# Shaping a nanobody to a helical face of an anti-sigma factor antagonist

A surface that mixes nonpolar side chains with arginines poses a double problem: a binder must exclude water from the first while leaving the second solvated or suitably paired. The largely helical site considered here, on an anti-sigma factor antagonist from *Salinispora arenicola*, is such a surface. All structures and binding outcomes below come from computational prediction, and none is measured.

Target sequence: MGKRGDRFYIEVSERGRVVDVRATGEVDIATVGALRSVLWAAPADSVLRLDLTGVRVLSAAGVRALVAAHLRLRAGGGELVLVRPGPTVARVLRATGLHRVVRVVTDAPDPIADRALIAA

Starting nanobody (VHH): QVQLVESGGGSVQAGGSLRLSCAASGYTDSILLMAWFRQAPGKGDERVAVIYPGFDLTNYADSVKGRFTISQDNAKNTVYLQMNSLKPEDTALYYCASISDDDFDPDNWNWGQGTQVTVSS

Predicted starting complex, target first:
Amino acid sequence: MGKRGDRFYIEVSERGRVVDVRATGEVDIATVGALRSVLWAAPADSVLRLDLTGVRVLSAAGVRALVAAHLRLRAGGGELVLVRPGPTVARVLRATGLHRVVRVVTDAPDPIADRALIAA
Amino acid sequence: QVQLVESGGGSVQAGGSLRLSCAASGYTDSILLMAWFRQAPGKGDERVAVIYPGFDLTNYADSVKGRFTISQDNAKNTVYLQMNSLKPEDTALYYCASISDDDFDPDNWNWGQGTQVTVSS
Repeated sequence: MGKRGDRFYIEVSERGRVVDVRATGEVDIATVGALRSVLWAAPADSVLRLDLTGVRVLSAAGVRALVAAHLRLRAGGGELVLVRPGPTVARVLRATGLHRVVRVVTDAPDPIADRALIAA
Repeated sequence: QVQLVESGGGSVQAGGSLRLSCAASGYTDSILLMAWFRQAPGKGDERVAVIYPGFDLTNYADSVKGRFTISQDNAKNTVYLQMNSLKPEDTALYYCASISDDDFDPDNWNWGQGTQVTVSS
């Protein structure tokens, strides 16, 4: 019972115009509301760095939330940056083409986003 | 559950223009994104343009950026690919594809059957 309520959580840290968000768990229709709320709370002129290291699943609902946040931040003069997507999430970003419109940064020299662009 | 039908292909001289259409039918409210792909003779598939219905967002392959424009109608049942400044290397079978959110699988696209574009010098 309680274990299903813990399948997704978010940590937020704000320093100046940079908002660091770390998401952990699965992003799907049941959990995306929490992510969306955090992304919308960030000032539209902020650089929002979304750390995806702990995200195991990124569903269509998650993709839609990232697209919406990207457009909002871009319109406000800010930016959405995706940080350290694991292999499963990186595959979703590549398949949906989101890697070509949102900046993706890796922790180590792992140019998944760059390789996806070259291979496309 | 989503059917895609392409039209508008044909032959044109280099420097010319064509507009491709992709009519979507069936369960279209669940479409997350639509894309145009092309397959040139002896080459693999290339995704040339993507549109996210319901958002004002598109992206393009570097090979077509500045020359091709993807767009959609107000009902979002038809997606277009406006191809300008066409080159012989744009010769390919062009086909429309979609990913739906109701059985989301990033490896499982819905494909049209394609429309041929031939660009001669």

Numbering runs sequentially along each chain and follows no antibody scheme. Residues belong to the binder unless marked as the target's. Each candidate is made from the best design so far and compared with it.

## CDR1 and CDR3 beside target Ala60

With p.Leu32Tyr in place, the target is predicted to be engaged far worse than by the starting design. Leu32 in CDR1 lies against target Ala60, Val63 and Arg64, whereas the tyrosine candidate has no reliable placement. A large, polar-tipped ring may fit poorly against this helix.

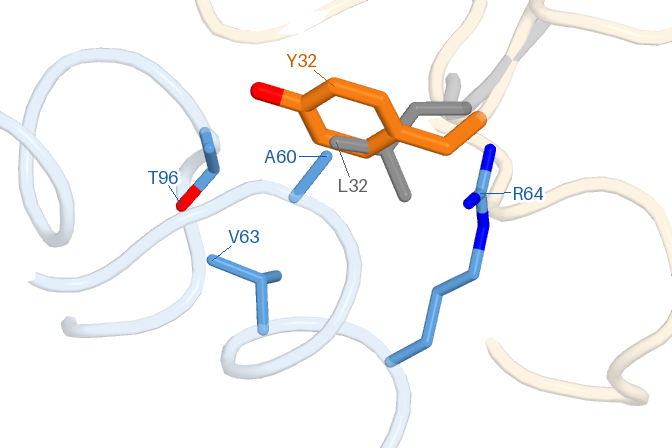
The p.Leu32Tyr change near target Ala60, Val63, Arg64 and Thr96, with the old side chain gray, the new one orange and target residues blue. These views use one predicted model apiece and draw its polar contacts as dashes; the text counts only contacts that most of the models share.

The change p.Asp101Ser improves predicted binding and is carried forward. Asp101 in CDR3 rests on target Ala60 and forms a salt bridge with target Arg64, while serine only grazes the alanine. Pro106 leaves target Val92, but Asp102 gains contact with target Ser59 and a hydrogen bond to the target Ala60 backbone, and Trp109 reaches target Ala95. A small, neutral residue perhaps lets the loop settle more favorably.

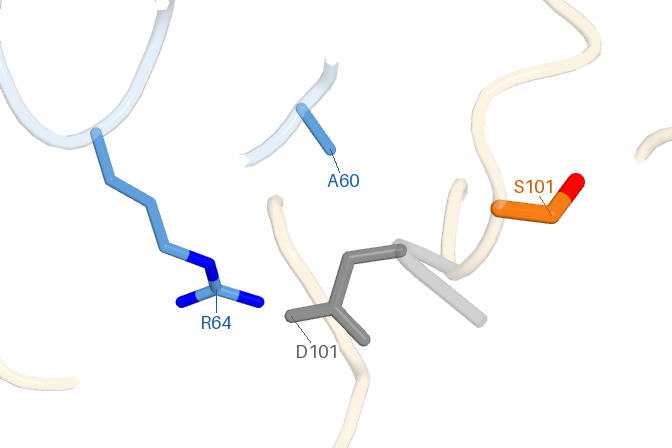
The p.Asp101Ser change beside target Ala60 and Arg64.

The effect of p.Ile31Ser + p.Leu32Phe on predicted binding is negative. Ser31 preserves the backbone hydrogen bond to target Arg64, and Phe32 keeps leucine's partners while adding target Thr96. The contacts do not explain the decline, and neither change can be blamed alone.

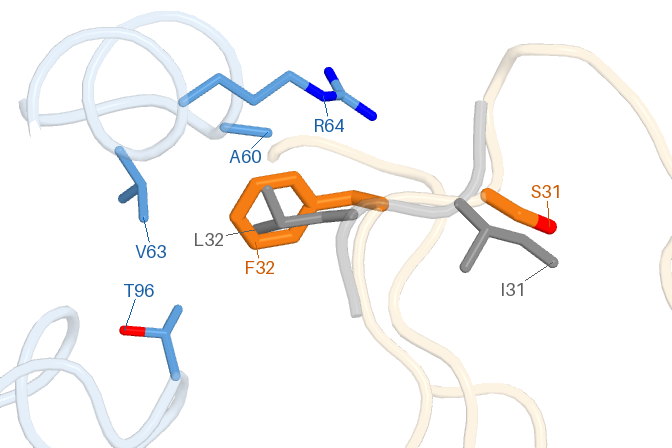
The p.Ile31Ser + p.Leu32Phe changes near target Ala60, Val63, Arg64 and Thr96.

## CDR2 and its neighbors

With p.Phe55Pro, the binder is expected to hold the target far less avidly. Phe55 in CDR2 covers target Arg64, Val67, Ala68 and Leu71. Proline makes no lasting contact, and Leu57 also loses target Leu71. The ring probably supplies a broad nonpolar cover that proline cannot replace.

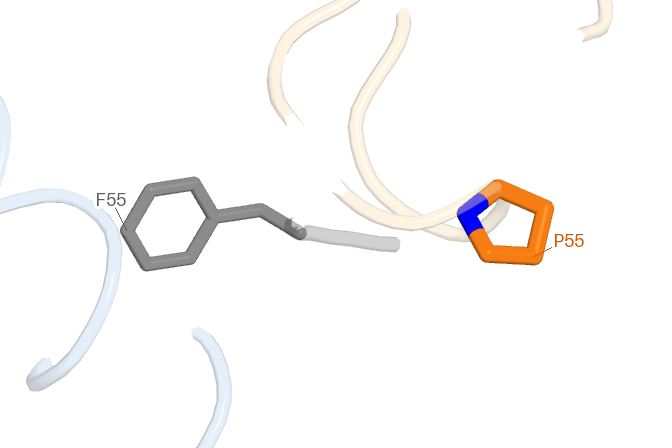
The p.Phe55Pro change, with the old binder laid onto the new pose and no target residue near enough to draw.

With p.Asn59Asp + p.Ile99Lys, modelled engagement is much poorer than for the best design so far. Asn59 in CDR2 hydrogen-bonds to the backbone of target Gly97 and lies against target Arg100 and Val101; Ile99 in CDR3 just brushes target Ala95. The candidate has no dependable binding geometry. Aspartate lacks the amide's hydrogen-bond donor and lysine brings charge near a nonpolar residue, so either could be responsible.

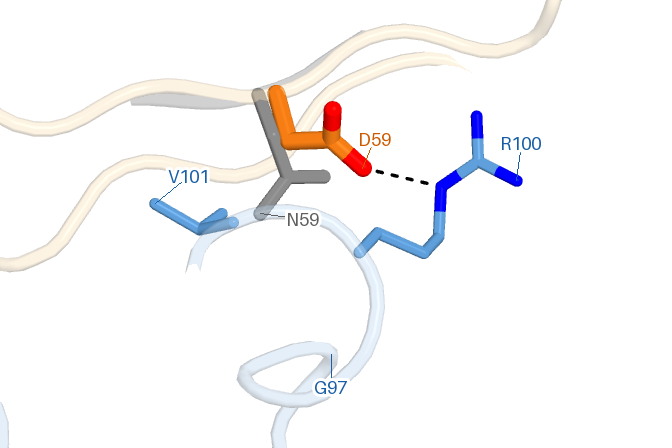
The p.Asn59Asp change beside target Gly97, Arg100 and Val101.

The pair p.Leu33Ile + p.Gly54Glu strengthens predicted binding, and both changes are retained. Ile33 in CDR1 sits on target Thr96 as leucine does. Glu54 in CDR2 forms a salt bridge with target Arg64, where glycine has no stable contact. Meanwhile Ile31 loses its hydrogen bond to that arginine, and Leu57 withdraws from target His70 and Leu71. The new charge pair is a plausible source of the gain, but it is not tested alone.

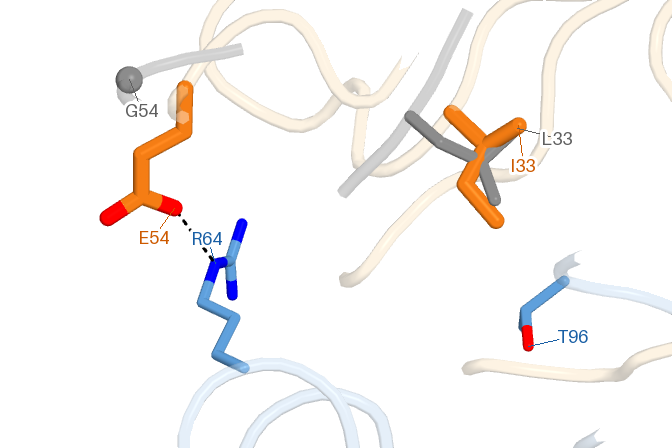
The p.Leu33Ile + p.Gly54Glu changes with target Arg64 and Thr96.

The computed effect of p.Phe55Gly + p.Asn59Arg on binding is strongly negative. No credible complex emerges. Glycine removes the ring that covers the helix around target Val67, and arginine replaces the amide at target Gly97 with a positive charge near target Arg100. Either might suffice to unseat CDR2.

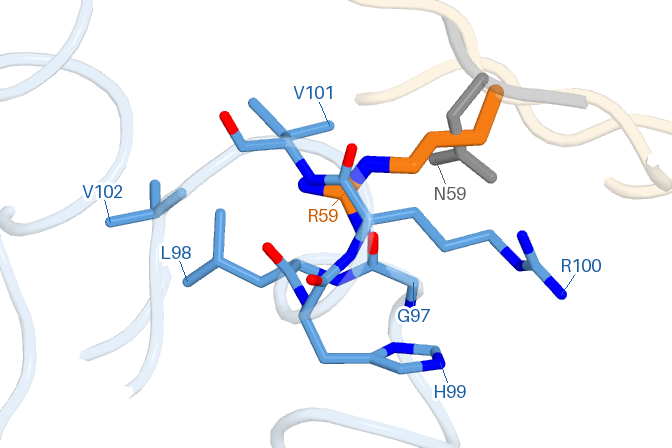
The p.Asn59Arg change, laid onto the earlier design's pose, near target Gly97, Arg100 and Val101.

## Along the helix from target Arg64 to Leu71

With the reversion p.Ser101Asp, the binder is predicted to bind less avidly. Serine's faint contact with target Ala60 gives way to a renewed salt bridge with target Arg64. Aspartate thus trails serine both with and without Glu54, which suggests that this bridge does not repay the cost of accommodating a carboxylate here.

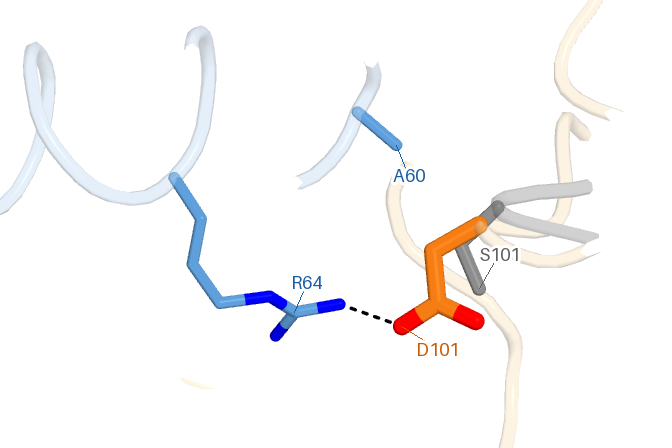
The p.Ser101Asp change beside target Ala60 and Arg64.

With p.Phe55Tyr in place, predicted engagement falls far below that of the best design so far. Tyrosine keeps phenylalanine's contacts with target Arg64, Val67, Ala68 and Leu71 and adds a hydrogen bond to the arginine's backbone. These contacts give no reason for so large a loss, although stripping water from the hydroxyl may be costly.

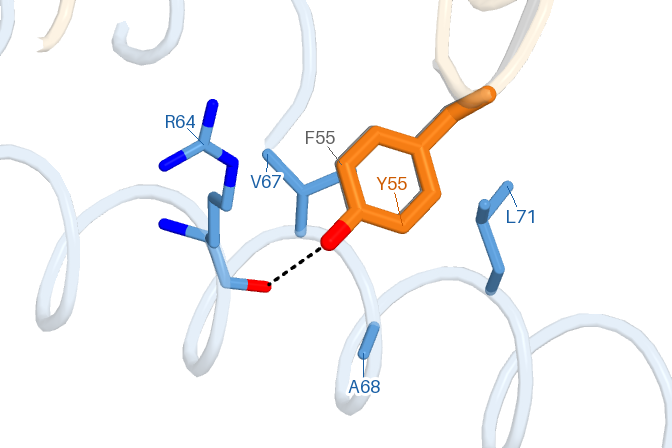
The p.Phe55Tyr change against target Arg64, Val67, Ala68 and Leu71.

The change p.Leu57Ile greatly weakens modelled binding. Leu57 in CDR2 bridges target Val67 and Val101; isoleucine keeps the latter but exchanges Val67 for target Leu71. Since the two side chains are isomers, shape probably matters here beyond hydrophobicity.

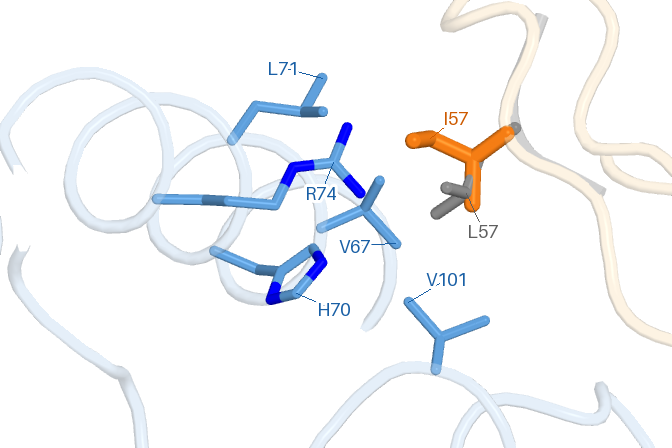
The p.Leu57Ile change among target Val67, His70, Leu71, Arg74 and Val101.

The effect of p.Glu54Trp + p.Asn59Trp on predicted binding is sharply negative. The candidate cannot be placed with confidence. Bulky indoles replace both the carboxylate paired with target Arg64 and the amide bonded to target Gly97. Lost polar pairing and crowding are both possible causes, at either position.

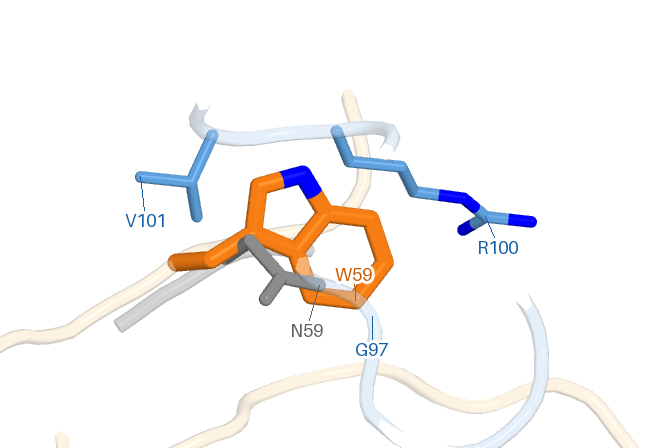
The p.Asn59Trp change beside target Gly97, Arg100 and Val101.

## The patch between target Val63 and Leu98, and its flanks

With p.Tyr52Arg, the binder is expected to bind much less avidly. Tyr52 in CDR2 lies on target Val63, Val67 and Thr96, hydrogen-bonding to the threonine and to the backbone of target Thr96 and Leu98. Arginine yields no trustworthy arrangement, plausibly because this largely nonpolar patch cannot compensate a charge.

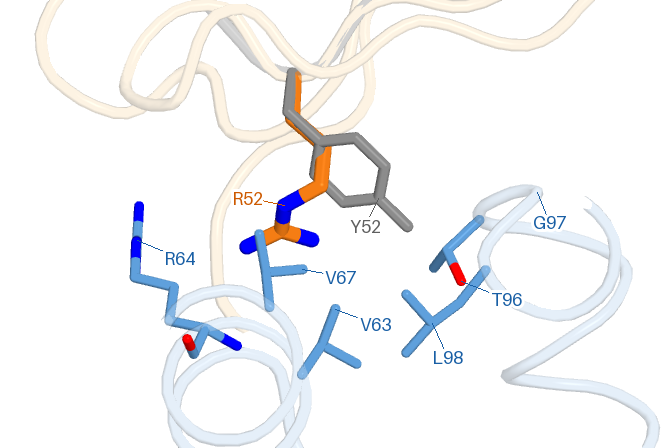
The p.Tyr52Arg change, laid onto the earlier design's pose, near target Val63, Val67, Thr96 and Leu98.

With p.Tyr52Lys + p.Leu57Pro, the target is engaged far worse in the prediction than by the best design so far. The complex is again poorly defined. Lysine puts a charge in place of the ring, while proline removes the leucine spanning target Val67 and Val101 and constrains the backbone. Their contributions cannot be separated.

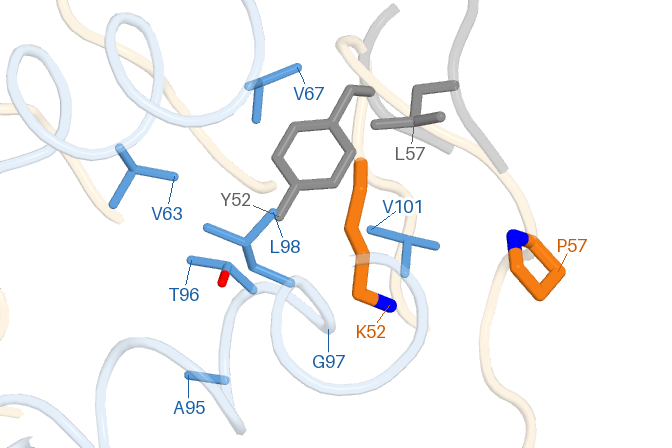
The p.Tyr52Lys + p.Leu57Pro changes near target Val63, Val67, Thr96, Leu98 and Val101.

The pair p.Leu32Ile + p.Glu54Asp severely weakens predicted binding. Ile32 still meets target Ala60 and Arg64, and Asp54 keeps the salt bridge to that arginine, but Tyr52 no longer rests against target Thr96. Altered branching or the shorter acid may shift the loops, though the contacts explain little of so large a drop.

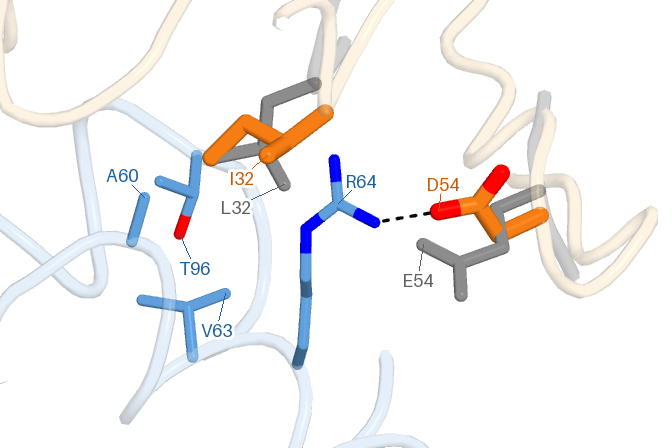
The p.Leu32Ile + p.Glu54Asp changes near target Ala60, Val63, Arg64 and Thr96.

The modelled effect of p.Tyr52Trp on binding is negative. Tryptophan still covers target Val63, Val67 and Thr96 and bonds to the threonine's backbone, but tyrosine's other hydrogen bonds disappear. An aromatic ring appears better tolerated than a charge, although the indole may be too large.

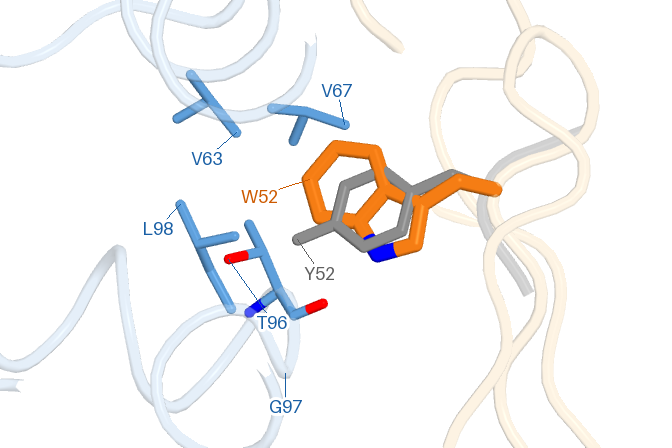
The p.Tyr52Trp change against target Val63, Val67, Thr96 and Leu98.

With p.Ser101Tyr, predicted avidity for the target is much lower. Where serine skims target Ala60, tyrosine only skims that residue and target Arg64, and Leu32 loses its contact with the arginine. The added bulk seems to disturb a neighbor while contributing little itself.

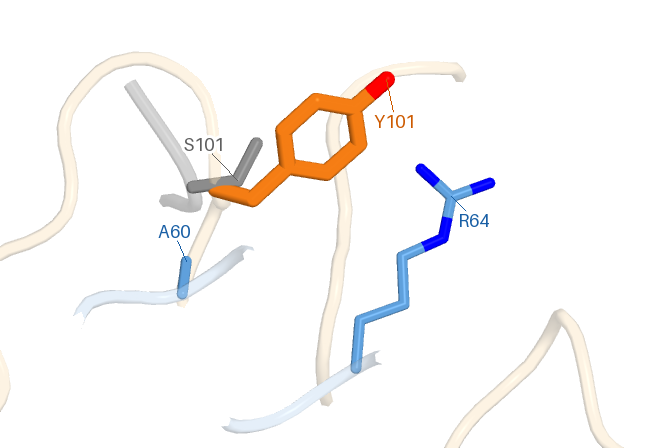
The p.Ser101Tyr change beside target Ala60 and Arg64.

With p.Leu57Tyr in place, computed engagement is far poorer than for the best design so far. Tyrosine hydrogen-bonds to target His70 and lies against target His70, Leu71 and Val101, but gives up target Val67. Tyr52 also loses its packing against target Thr96, and Asn59 its packing against target Arg100. As with isoleucine, a move from target Val67 toward Leu71 may seat CDR2 less well.

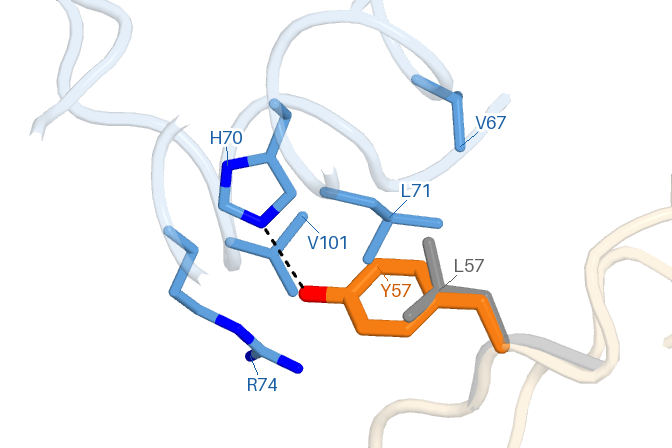
The p.Leu57Tyr change, with the old binder laid onto the new pose, near target Val67, His70, Leu71 and Val101.

The change p.Tyr52Phe improves predicted binding and is kept. Phenylalanine gives up tyrosine's hydrogen bonds, retains target Val63, Val67 and Thr96, and adds nonpolar contact with target Leu98. Framework Arg47 now lies against target Ala95 instead of bonding to its backbone, and gains a backbone hydrogen bond with target Arg100 despite their like charges. Asn59 leaves target Val101, and Asp62 loses its salt bridge to target Arg100. The patch apparently suits a plain ring better than one with a polar group to bury.

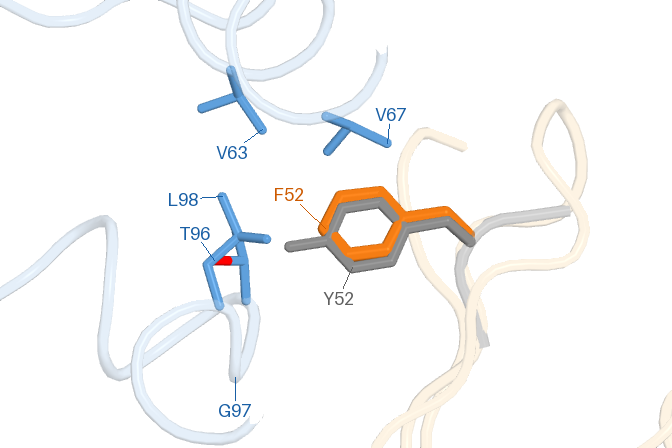
The p.Tyr52Phe change against target Val63, Val67, Thr96 and Leu98.

## The interface as a whole

The best design overall carries p.Leu33Ile + p.Tyr52Phe + p.Gly54Glu + p.Asp101Ser. It is predicted to bind far better than the starting nanobody, with a confidently modelled interface.

Final sequence: QVQLVESGGGSVQAGGSLRLSCAASGYTDSILIMAWFRQAPGKGDERVAVIFPEFDLTNYADSVKGRFTISQDNAKNTVYLQMNSLKPEDTALYYCASISSDDFDPDNWNWGQGTQVTVSS

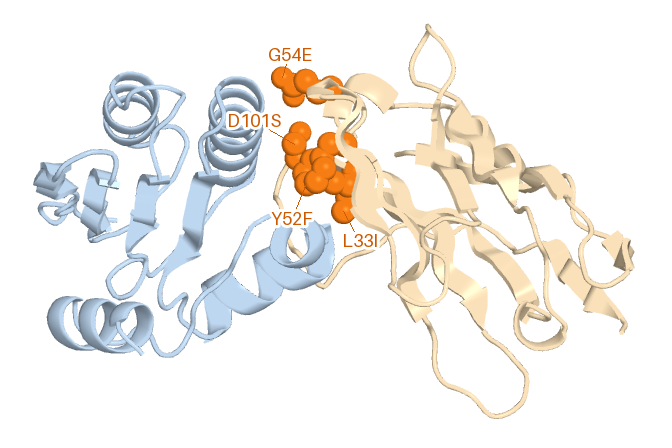
The final complex, with the target pale blue, the binder pale orange and side chains that differ from the start as orange spheres.

The predictions favor a closely fitted nonpolar core in CDR2: phenylalanine at 52 on target Val63, Val67, Thr96 and Leu98, phenylalanine at 55 along the helix from target Arg64 to Leu71, and leucine at 57 against target Val67. In CDR1, Leu32 meets target Ala60 and Arg64, and Ile33 meets target Thr96. The CDR3 residues Phe104, Pro106 and Trp109 extend the cover toward target Val92 and Ala95, although they are never varied.

Around this core, the modelled interface uses polar side chains. Glu54 pairs with target Arg64, and position 101 does best with a small, neutral serine, which hydrogen-bonds to the same arginine in the final design. Asn59 bonds to the backbone of target Thr96 and Gly97, and Asp107 pairs with target Arg91. Support for the choices at 33, 54 and 59 rests on combined changes only.

The predictions disfavor positive charge or an indole at 52, a ring hydroxyl at 52 or 55, proline at 55, tyrosine at 32, isoleucine or tyrosine at 57, and an acid or a bulky ring at 101. On this target, they favor a close nonpolar fit in the core over additional hydrogen bonds there.